User: I have two sequences. The first is the target, an EF-hand domain-containing protein from Lysinibacillus, possibly one domain of it.
Target: MRLTKGISGFDSDHLIEQDMRSFQSMVYHLVTSEQRAKALQFINQPHFVYMQAVIQLEDERLTILHHRLMPYIAFAKFDEDRSRFLTKDHLHKYFPMRKCLTADTLNTLLTRDKELHSLSEVEWKYISHFDSKTLGDVIFNYWD
The second is a nanobody, numbered straight along the chain.
Starting binder: EVQLVESGGGLVQAGGSLRLSCVASGIKSKLKIMAWYRQPPGNERDWVATINRYRTYYADSVKGRFTVSRDNAKNTLYLQMNSLEPEDTATYYCWDNQRQIWGQGTLVTVSS

The two are predicted to dock like this:
């Protein structure tokens, strides 16, 4: 997977914001269609490059991430010490006209190859500063 | 067991000030990204402010009036609220992004 300039939220003026109302509607449709599912909350911090939807799906607490600038969806689980990406193939149908990224894709090691990735110099500087190792670390960053 | 407990809410006249606290207990790692939200009566929970290691962020409606801070030694998040207005009336919640948990909330009522 190639990373485009601005995907981190830096140097992103050329990117068009994604429709977060549509994301919320897709999540509500998911929880009304799945067995023993409910939406718990939406986490909308504008300074993050993504919005979060926390849902309960049967016995599992799941966070759905929607990128603000790319039509990208990710599934994650947050534990005491870390988060990890999940693959939820059976849920992809609820996000039409979006690309649901798999755990394998997001956990792929970032190749520092400017011919492969068109990231800006600022973005490469932050990748180095925060020691970002995977595609997911850049796409759904919260550089802290 | 990880818990967040807010305190410092109460009744205050418009133009007044309050300081809210959120104490985190039962955590095994340091606080990372913490936030304040508020839920006005009959409304959805709205973002107010965020603090991470390097930066603070504020909703436009509170910029210049509210200040978020933390004391890492006490695992405590603060919200200093100045120049309070009746529209600031809400239950205030702290949020731990790493653990994805809320506190129980503390009610702030601003009278005219």
């Amino acid at each position: 997977m190639r990373l485009t300039k601005g995907i981190s939220g830096f140097d992103s003026d050329h990117l068009i914001e994604q429709d977060m109302r549509s994301f919320q509607s897709m999540v509500y449709h998911l929880v009304t269609s799945e067995q023993r599912a409910k939406a718990l909350q939406f986490i909308n911090q504008p300074h993050f490059v993504y919005m979060q939807a926390v849902i309960q799906l049967e016995d599992e607490r799941l966070t759905i991430l929607h990128h603000r600038l790319m039509p990208y969806i990710a599934f994650a689980k947050f534990d005491e010490d870390r988060s990890r990406f999940l693959t939820k193939d059976h849920l992809h149908k609820y996000f039409p006209m979006r690309k649901c990224l798999t755990a394998d894709t997001l956990n792929t090691l970032l190749t520092r190859d400017k011919e492969l990735h068109s990231l800006s110099e600022v973005e490469w500087k932050y990748i180095s500063h925060f020691d970002s190792k995977t595609l997911g670390d850049v796409i759904f960053n919260y550089w802290d | 067991e990880v818990q967040l407990v807010e305190s410092g809410g109460g009744l205050v006249q418009a133009g007044g000030s309050l300081r809210l606290s959120c104490v985190a207990s039962g955590i095994k790692s340091k606080l990372k990204i913490m936030a304040w939200y508020r839920q006005p009566p009959g409304n959805e929970r709205d973002w107010v402010a965020t603090i991470n290691r390097y930066r603070t962020y504020y909703a436009d409606s509170v910029k210049g009036r509210f200040t978020v801070s933390r004391d890492n030694a006490k695992n405590t998040l603060y919200l200093q609220m100045n120049s309070l207005e009746p529209e600031d009336t809400a239950t205030y919640y702290c949020w731990d992004n790493q653990r994805q948990i809320w506190g129980q909330g503390t009610l702030v009522t601003v009278s005219s």
Where does the binder sit?

Expert: It sits on a mostly β-stranded face of the target. One patch is greasy and aromatic (I43, F48, F78, F130, Y142), with polar Q45, Q52 and T63 nearby. Around it lie the acidic residues E80, D81 and D144. The binder's CDR1 lies near E80, CDR2 reaches H47 and D144, and CDR3 runs from I43 to E80. All of this is computed: the structures are predicted, the binding outcomes are inferred from them, and nothing has been measured.

User: The first design swaps three CDR1 residues: I27→M, S29→F and I33→M. In the template, I27 grazes the target's E80, S29 grazes E80 and D81, and I33 packs against F48 and Y142. Is this a downgrade from the template?

Expert: Yes, a predicted downgrade, so the template stays. M33 keeps the packing on the target's F48 and Y142, but M27 and F29 hold no steady contact, and the binder's K28 loses its backbone H-bond to E80. One plausible reason is that F29 puts a bulky, greasy ring beside acidic residues.

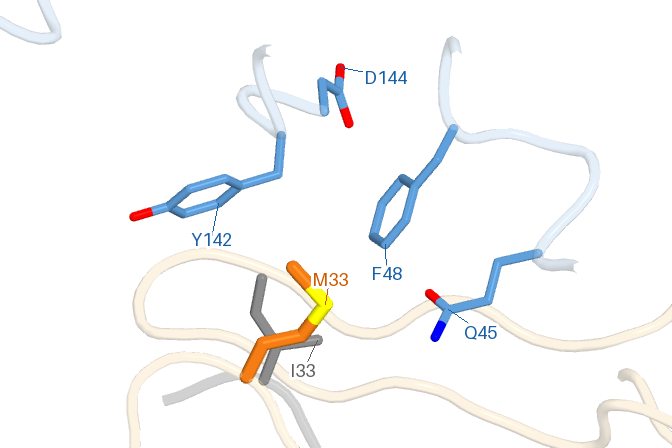
Close-up of I33→M, with the old side chain gray, the new one orange and the target's Q45, F48, Y142 and D144 blue. In every panel, a dashed line is a polar contact in that particular model; the text goes by what most predictions agree on, which may be fewer bonds.

User: Next, S29→T and K32→P in CDR1, with N52→K in CDR2. S29 grazes the target's E80 and D81, K32 grazes D81 and D144, and N52 grazes W143 and D144. Does this raise binding?

Expert: It does, by prediction, and this design becomes the template. K52's side chain now H-bonds to the backbones of the target's H47 and W143 and packs on F48 and D144. T29 and P32 make no steady contact. Lysine's length and positive charge probably suit this spot near D144, though the three swaps came together.

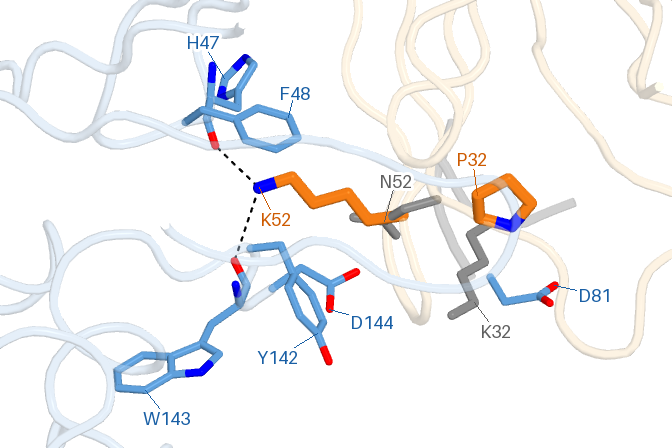
Close-up of N52→K and K32→P near the target's H47, F48, D81, Y142, W143 and D144.

User: Now Y54→H and R55→Y in CDR2, plus Q100→V in CDR3. Y54 H-bonds to the target's H129, packs on H129, F130 and D144, and makes a backbone H-bond to D144. R55 also makes a backbone H-bond to D144. Q100 H-bonds to Q52 and T63 and packs on F78. Is the trio tolerated without loss of affinity?

Expert: No, a large loss is predicted, and the template stands. The model can't place this variant reliably, so its new contacts can't be read. Valine's side chain cannot H-bond, which may leave the target's Q52 and T63 unsatisfied, but the swaps aren't separated.

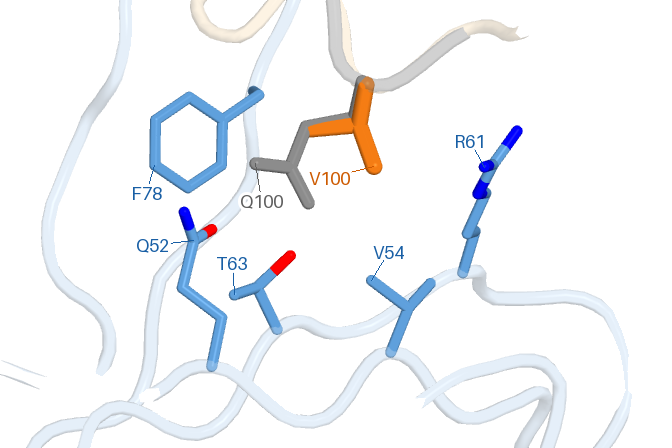
Close-up of Q100→V, the variant laid onto the earlier design's pose, by the target's Q52, V54, R61, T63 and F78.

User: In CDR2, K52→N and Y57→E. K52 has the contacts you just described, and Y57 packs on the target's H47. Does the pair hurt binding?

Expert: Yes, badly, according to the prediction; the template is kept. N52 only grazes the target's Y142 and D144. E57 still packs on H47 but now sits close to D144, and two negative charges there probably repel. K52's lost H-bonds may matter as well.

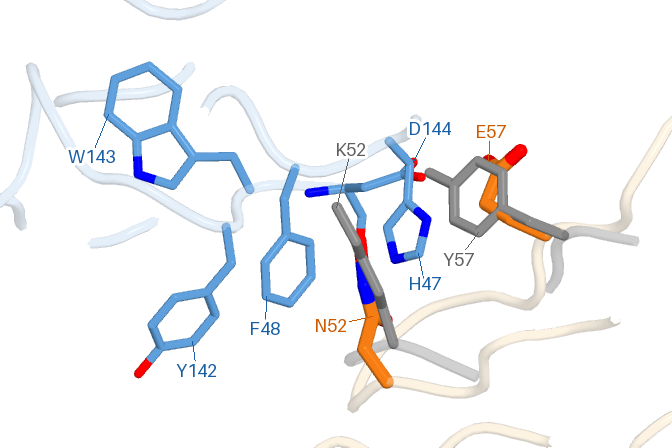
Close-up of K52→N and Y57→E by the target's H47, F48, Y142, W143 and D144.

User: R53→Y and Y54→R in CDR2, with Q98→L in CDR3. R53 makes a backbone H-bond to the target's D144, Y54 holds H129, F130 and D144 as before, and Q98 grazes a stretch from F78 to S83. Should this be considered a downgrade?

Expert: Yes, a steep one in the predictions, and the template doesn't change. No trustworthy placement emerges for the new residues. Arginine at 54 lacks the aromatic ring that tyrosine lays on the target's H129 and F130, which may contribute.

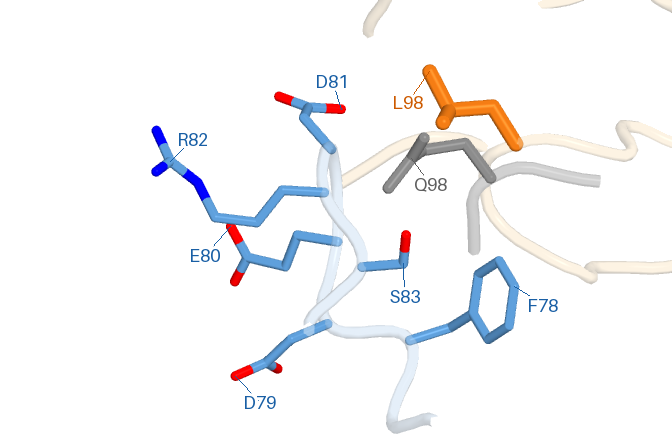
Close-up of Q98→L by the target's F78, D79, E80, D81, R82 and S83.

User: Two CDR2 swaps: Y54→S, which replaces that tyrosine on the target's H129, F130 and D144, and Y57→H, at the residue packing on H47. Does this raise binding?

Expert: It doesn't; predicted binding falls sharply, and the template remains. H57 still packs on the target's H47, but S54 touches nothing steadily. K52 also loses its H-bond to H47's backbone. Serine is probably too small to replace tyrosine's contacts, though Y57→H may share the blame.

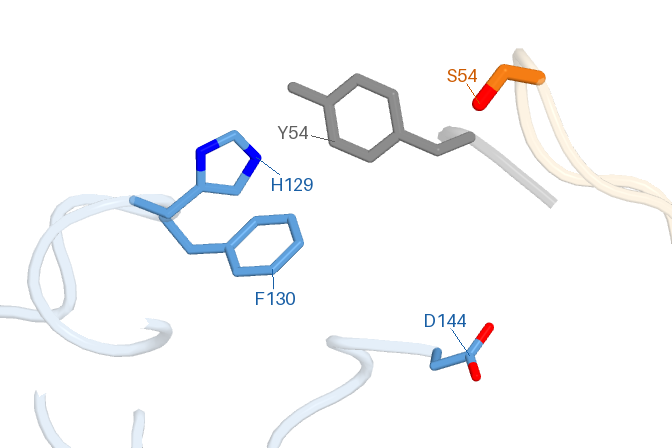
Close-up of Y54→S by the target's H129, F130 and D144.

User: K52→V in CDR2 with Q100→D in CDR3. K52 H-bonds to the backbones of the target's H47 and W143, and Q100 H-bonds to Q52 and T63. Is the pair tolerated with affinity intact?

Expert: No, much of the affinity is predicted to go, so the template holds. The pose is too uncertain to show new contacts. Valine has neither lysine's charge nor its H-bonding group, a likely handicap, but D100 may cost something too.

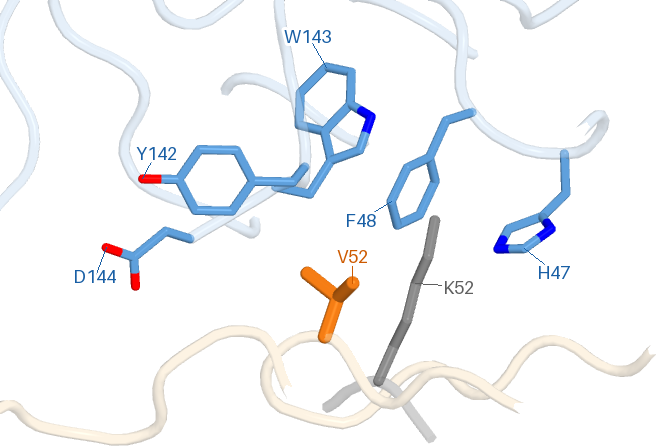
Close-up of K52→V by the target's H47, F48, Y142, W143 and D144.

User: Y54→Q in CDR2 and Q98→L in CDR3. Y54 packs on the target's H129, F130 and D144, while Q98 only grazes F78 through S83. Does this hurt binding?

Expert: Yes, the modelled loss is large, and the template is unchanged. Again the new side chains have no dependable position. Glutamine is polar but not aromatic, so it probably cannot replace Y54's packing; L98's share is unclear.

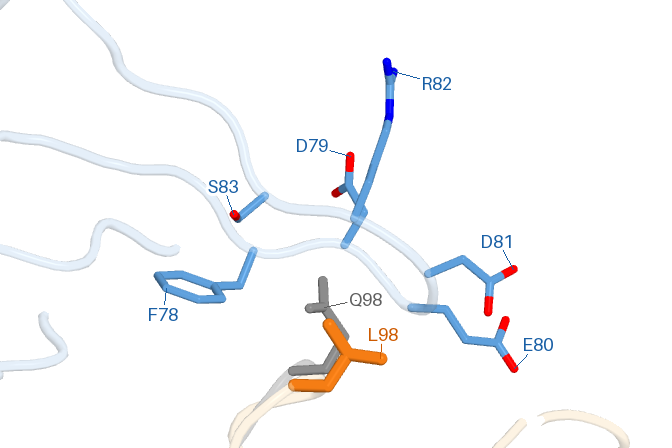
Close-up of Q98→L by the target's F78, D79, E80, D81, R82 and S83.

User: R53→K and Y57→W in CDR2, with R99→I in CDR3. R53 makes a backbone H-bond to the target's D144, Y57 packs on H47, and R99 packs on E80 and H-bonds to its backbone. Is this design a downgrade?

Expert: Yes, and a big one by prediction; the template stays put. The new contacts can't be read with confidence. Isoleucine at 99 gives up arginine's positive charge next to the acidic E80, a reasonable suspect among the three.

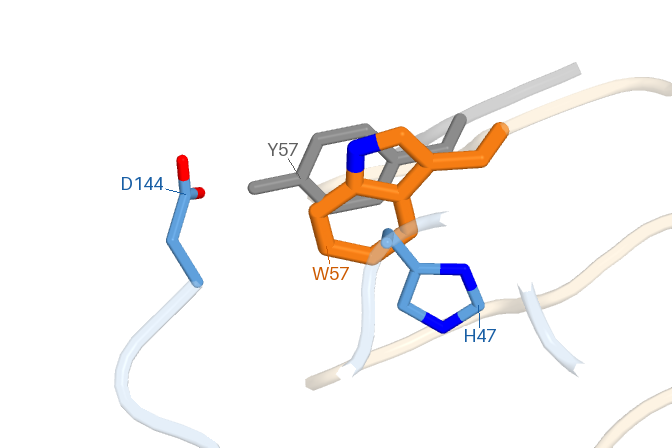
Close-up of Y57→W by the target's H47 and D144.

User: Y54→S and Y57→G in CDR2, and Q98→H in CDR3. The two tyrosines hold the target's H129, F130 and D144 (Y54) and H47 (Y57); Q98 grazes F78 to S83. Does the trio raise binding?

Expert: It doesn't; binding is expected to drop heavily, and the template carries on. The variant's pose is unreliable. Two aromatic side chains are gone at once, which probably strips away much of CDR2's packing.

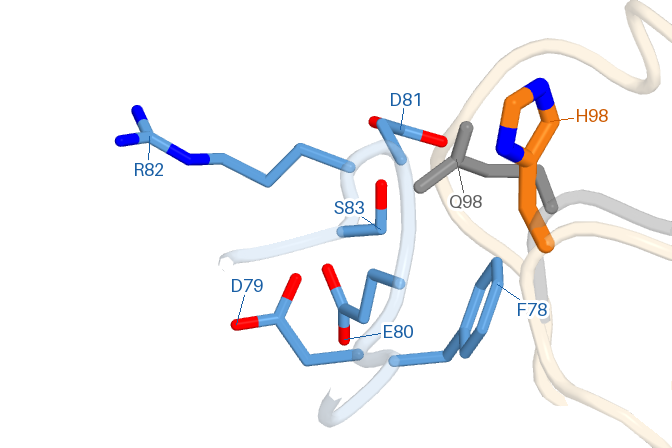
Close-up of Q98→H by the target's F78, D79, E80, D81, R82 and S83.

User: In CDR1, K28→R and P32→K, the second restoring the starting residue. Neither K28 nor P32 touches the target steadily in the template. Is this tolerated without loss of affinity?

Expert: Yes, and predicted affinity even improves, so this design is the new template. R28 forms a salt bridge with the target's D81, packs on E80 and makes a backbone H-bond to E80. K32 still has no steady contact. Arginine's charge suits this acidic corner, so R28 is the likelier contributor, but the pair isn't separated.

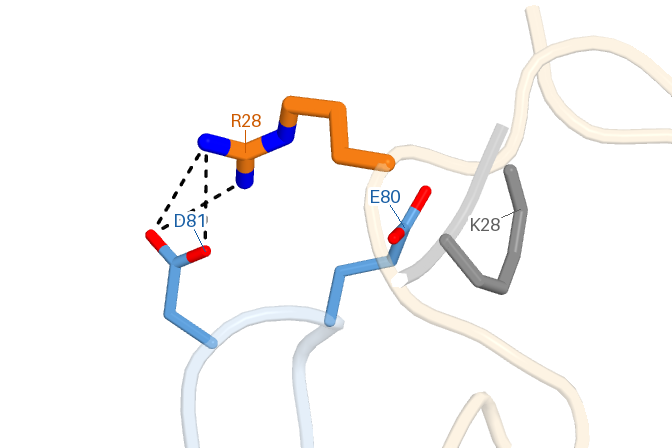
Close-up of K28→R by the target's E80 and D81.

User: T50→P in CDR2, with N97→I and R99→Y in CDR3. T50 grazes the target's F48, N97 H-bonds to Q45 and Q52, and R99 packs on E80 and now forms a salt bridge with it. Does this hurt binding?

Expert: Yes, severely in the predictions, and the template is retained. No firm new contacts can be given. I97 cannot H-bond to the target's Q45 and Q52, and Y99 cannot form the salt bridge with E80; either loss could contribute.

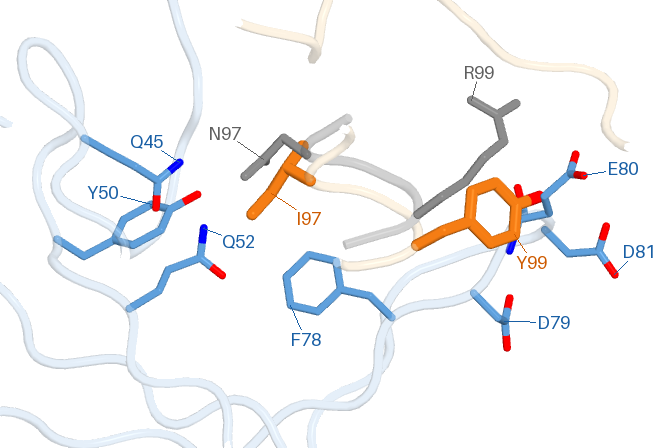
Close-up of N97→I and R99→Y, the variant laid onto the earlier design's pose, by the target's Q45, Y50, Q52, F78, D79, E80 and D81.

User: I27→Q in CDR1, R55→L in CDR2 and W95→Q in CDR3. I27 grazes the target's E80; R55 packs on D144 and H-bonds to it through both side chain and backbone; W95 packs on I43. A downgrade from the template?

Expert: Yes, a large one is predicted, and the template is untouched. The variant has no well-defined pose. L55 loses the charge facing the target's D144, and Q95 loses the ring on I43; both are plausible causes.

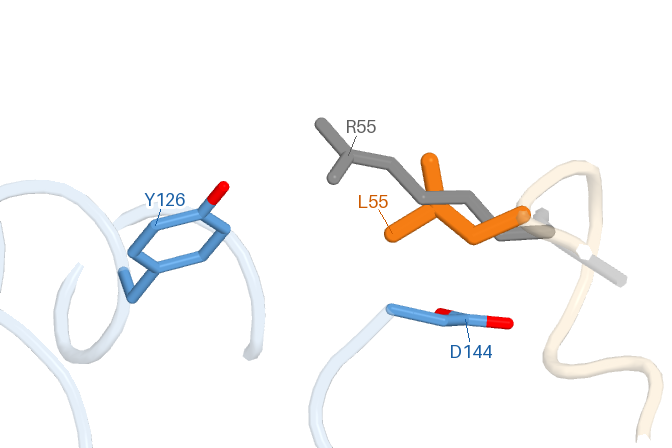
Close-up of R55→L by the target's Y126 and D144.

User: R28→I in CDR1, R53→T in CDR2 and W95→F in CDR3. R28 has its E80 and D81 contacts, R53 packs on the target's F130 and makes a backbone H-bond to D144, and W95 packs on I43. Does this raise binding?

Expert: It doesn't; predicted binding is about flat, and the template is not replaced. F95 still packs on the target's I43, and T53 keeps the backbone H-bond to D144. I28 touches nothing steadily, and R99's salt bridge with E80 goes too. F95 probably works because it is still aromatic. Why the lost charge contacts cost so little isn't clear; gains elsewhere may offset them.

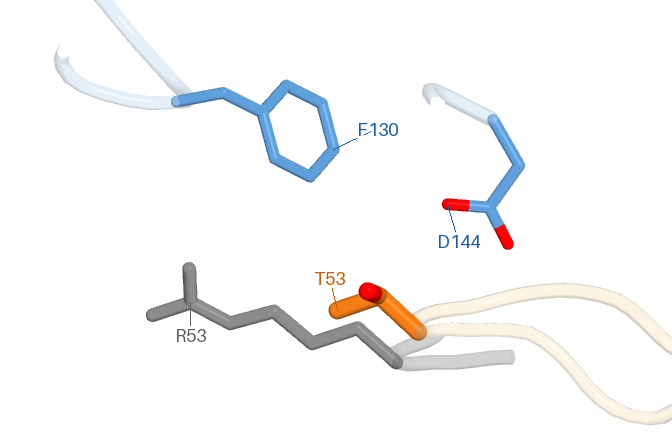
Close-up of R53→T by the target's F130 and D144.

User: R28→H in CDR1 with Y57→E in CDR2. R28 forms the salt bridge with the target's D81 and packs on E80; Y57 packs on H47. Is the pair tolerated?

Expert: No, a large loss of affinity is predicted, and the template stays. H28 merely grazes the target's D81, while E57 keeps its packing on H47. Since R28→I was part of a neutral trio, E57's negative charge on an acidic face is the stronger suspect, though not proven.

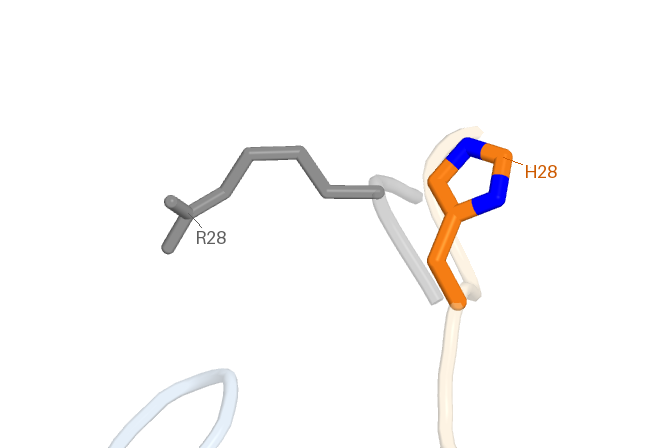
Close-up of R28→H, the old binder laid onto the new pose, with no target residue near enough to be drawn.

User: R55→K in CDR2 and Q98→K in CDR3. R55 packs on and H-bonds to the target's D144, and Q98 grazes F78, D79 and E80. Does this hurt binding?

Expert: Yes, the predicted harm is large, and the template survives. K55 still packs on the target's D144 but loses both H-bonds, so positive charge alone may not be enough there. K98 only grazes its neighbours. The contacts don't fully explain so large a drop.

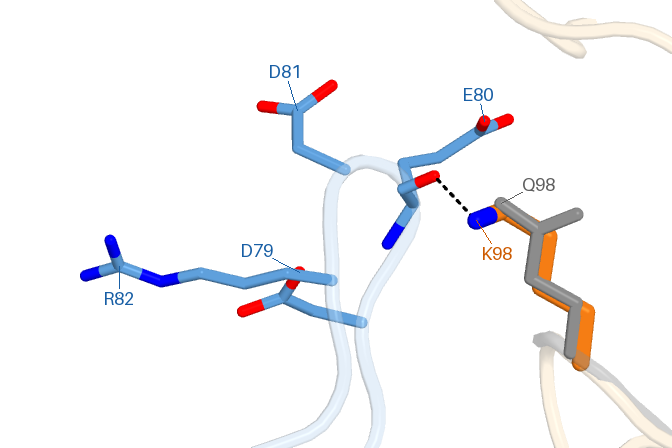
Close-up of Q98→K by the target's D79, E80, D81 and R82.

User: R28→D in CDR1 and K52→R in CDR2. R28 faces the target's E80 and D81, and K52 H-bonds to the backbones of H47 and W143. Is this a downgrade?

Expert: Yes, a marked one by prediction; the template persists. The new side chains can't be placed with confidence. D28 would bring a negative charge toward two others, a likely source of repulsion. Whether R52 also costs binding can't be told.

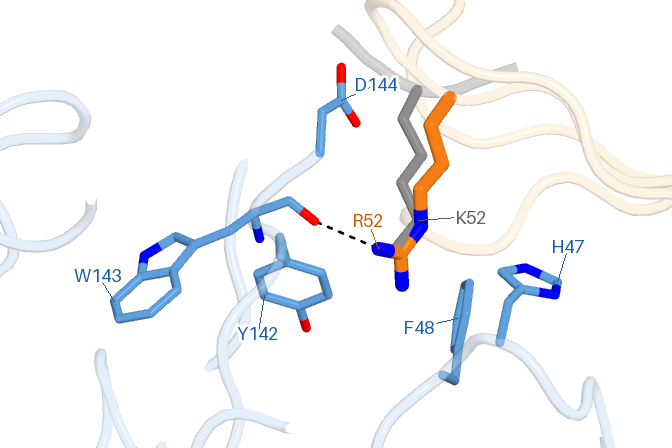
Close-up of K52→R by the target's H47, F48, Y142, W143 and D144.

User: R28→K in CDR1, with K52→T and R55→F in CDR2. The old residues hold the target's E80 and D81 (R28), H47, F48, W143 and D144 (K52), and D144 (R55). Does this raise binding?

Expert: It doesn't; it is predicted to lower it, and the template stands. K28 keeps the packing and backbone H-bond to the target's E80 but not the salt bridge with D81. T52 packs only on D144, and F55 holds nothing steadily. Losing positive charge near D144 is the probable common thread.

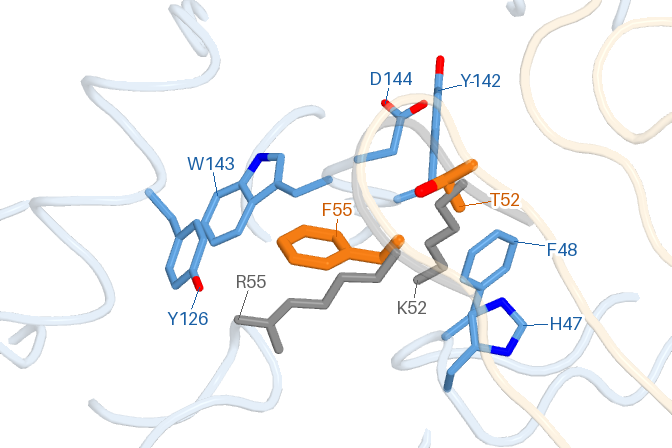
Close-up of K52→T and R55→F by the target's H47, F48, Y126, Y142, W143 and D144.

User: So which design ends up best?

Expert: The one carrying K28→R, S29→T and N52→K relative to the start. It is predicted to bind far better than the starting binder, with moderate confidence in its interface. T29 now H-bonds to the target's E80.
Best design: EVQLVESGGGLVQAGGSLRLSCVASGIRTKLKIMAWYRQPPGNERDWVATIKRYRTYYADSVKGRFTVSRDNAKNTLYLQMNSLEPEDTATYYCWDNQRQIWGQGTLVTVSS

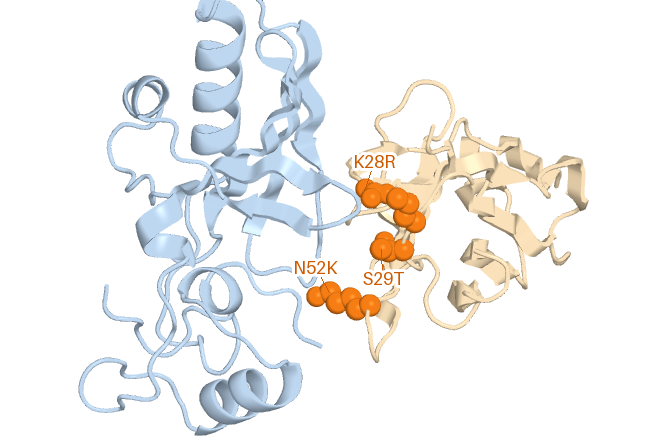
The whole final complex, target pale blue and binder pale orange, with the side chains that differ from the start as orange spheres.

User: What does this target want from a binder?

Expert: The predictions favor positive charge toward its acidic residues and aromatic rings on its greasy patches. In CDR2, K52 is the best residue seen at its position: N, V, R and T all appear in losing designs. Y54 and Y57 favor staying tyrosine, and R55 favors staying arginine, since every design changing them loses. Those swaps always came with others, so the size of each effect is uncertain.

In CDR1, arginine at 28 looks useful against E80 and D81 but not indispensable, given the neutral trio with I28. Small, polar T29 fits beside E80. In CDR3, an aromatic residue at 95 suits I43, N97 and Q100 supply H-bonds to the polar strand residues, and R99 answers E80. Q98 has few contacts, yet L, H and K there all sit in losing designs, so it is safer left alone. The framework's Y37, W47 and W102 also touch the target but are never varied.

What to avoid is negative charge at 28 or 57, and giving up the CDR2 tyrosines or several polar contacts at once.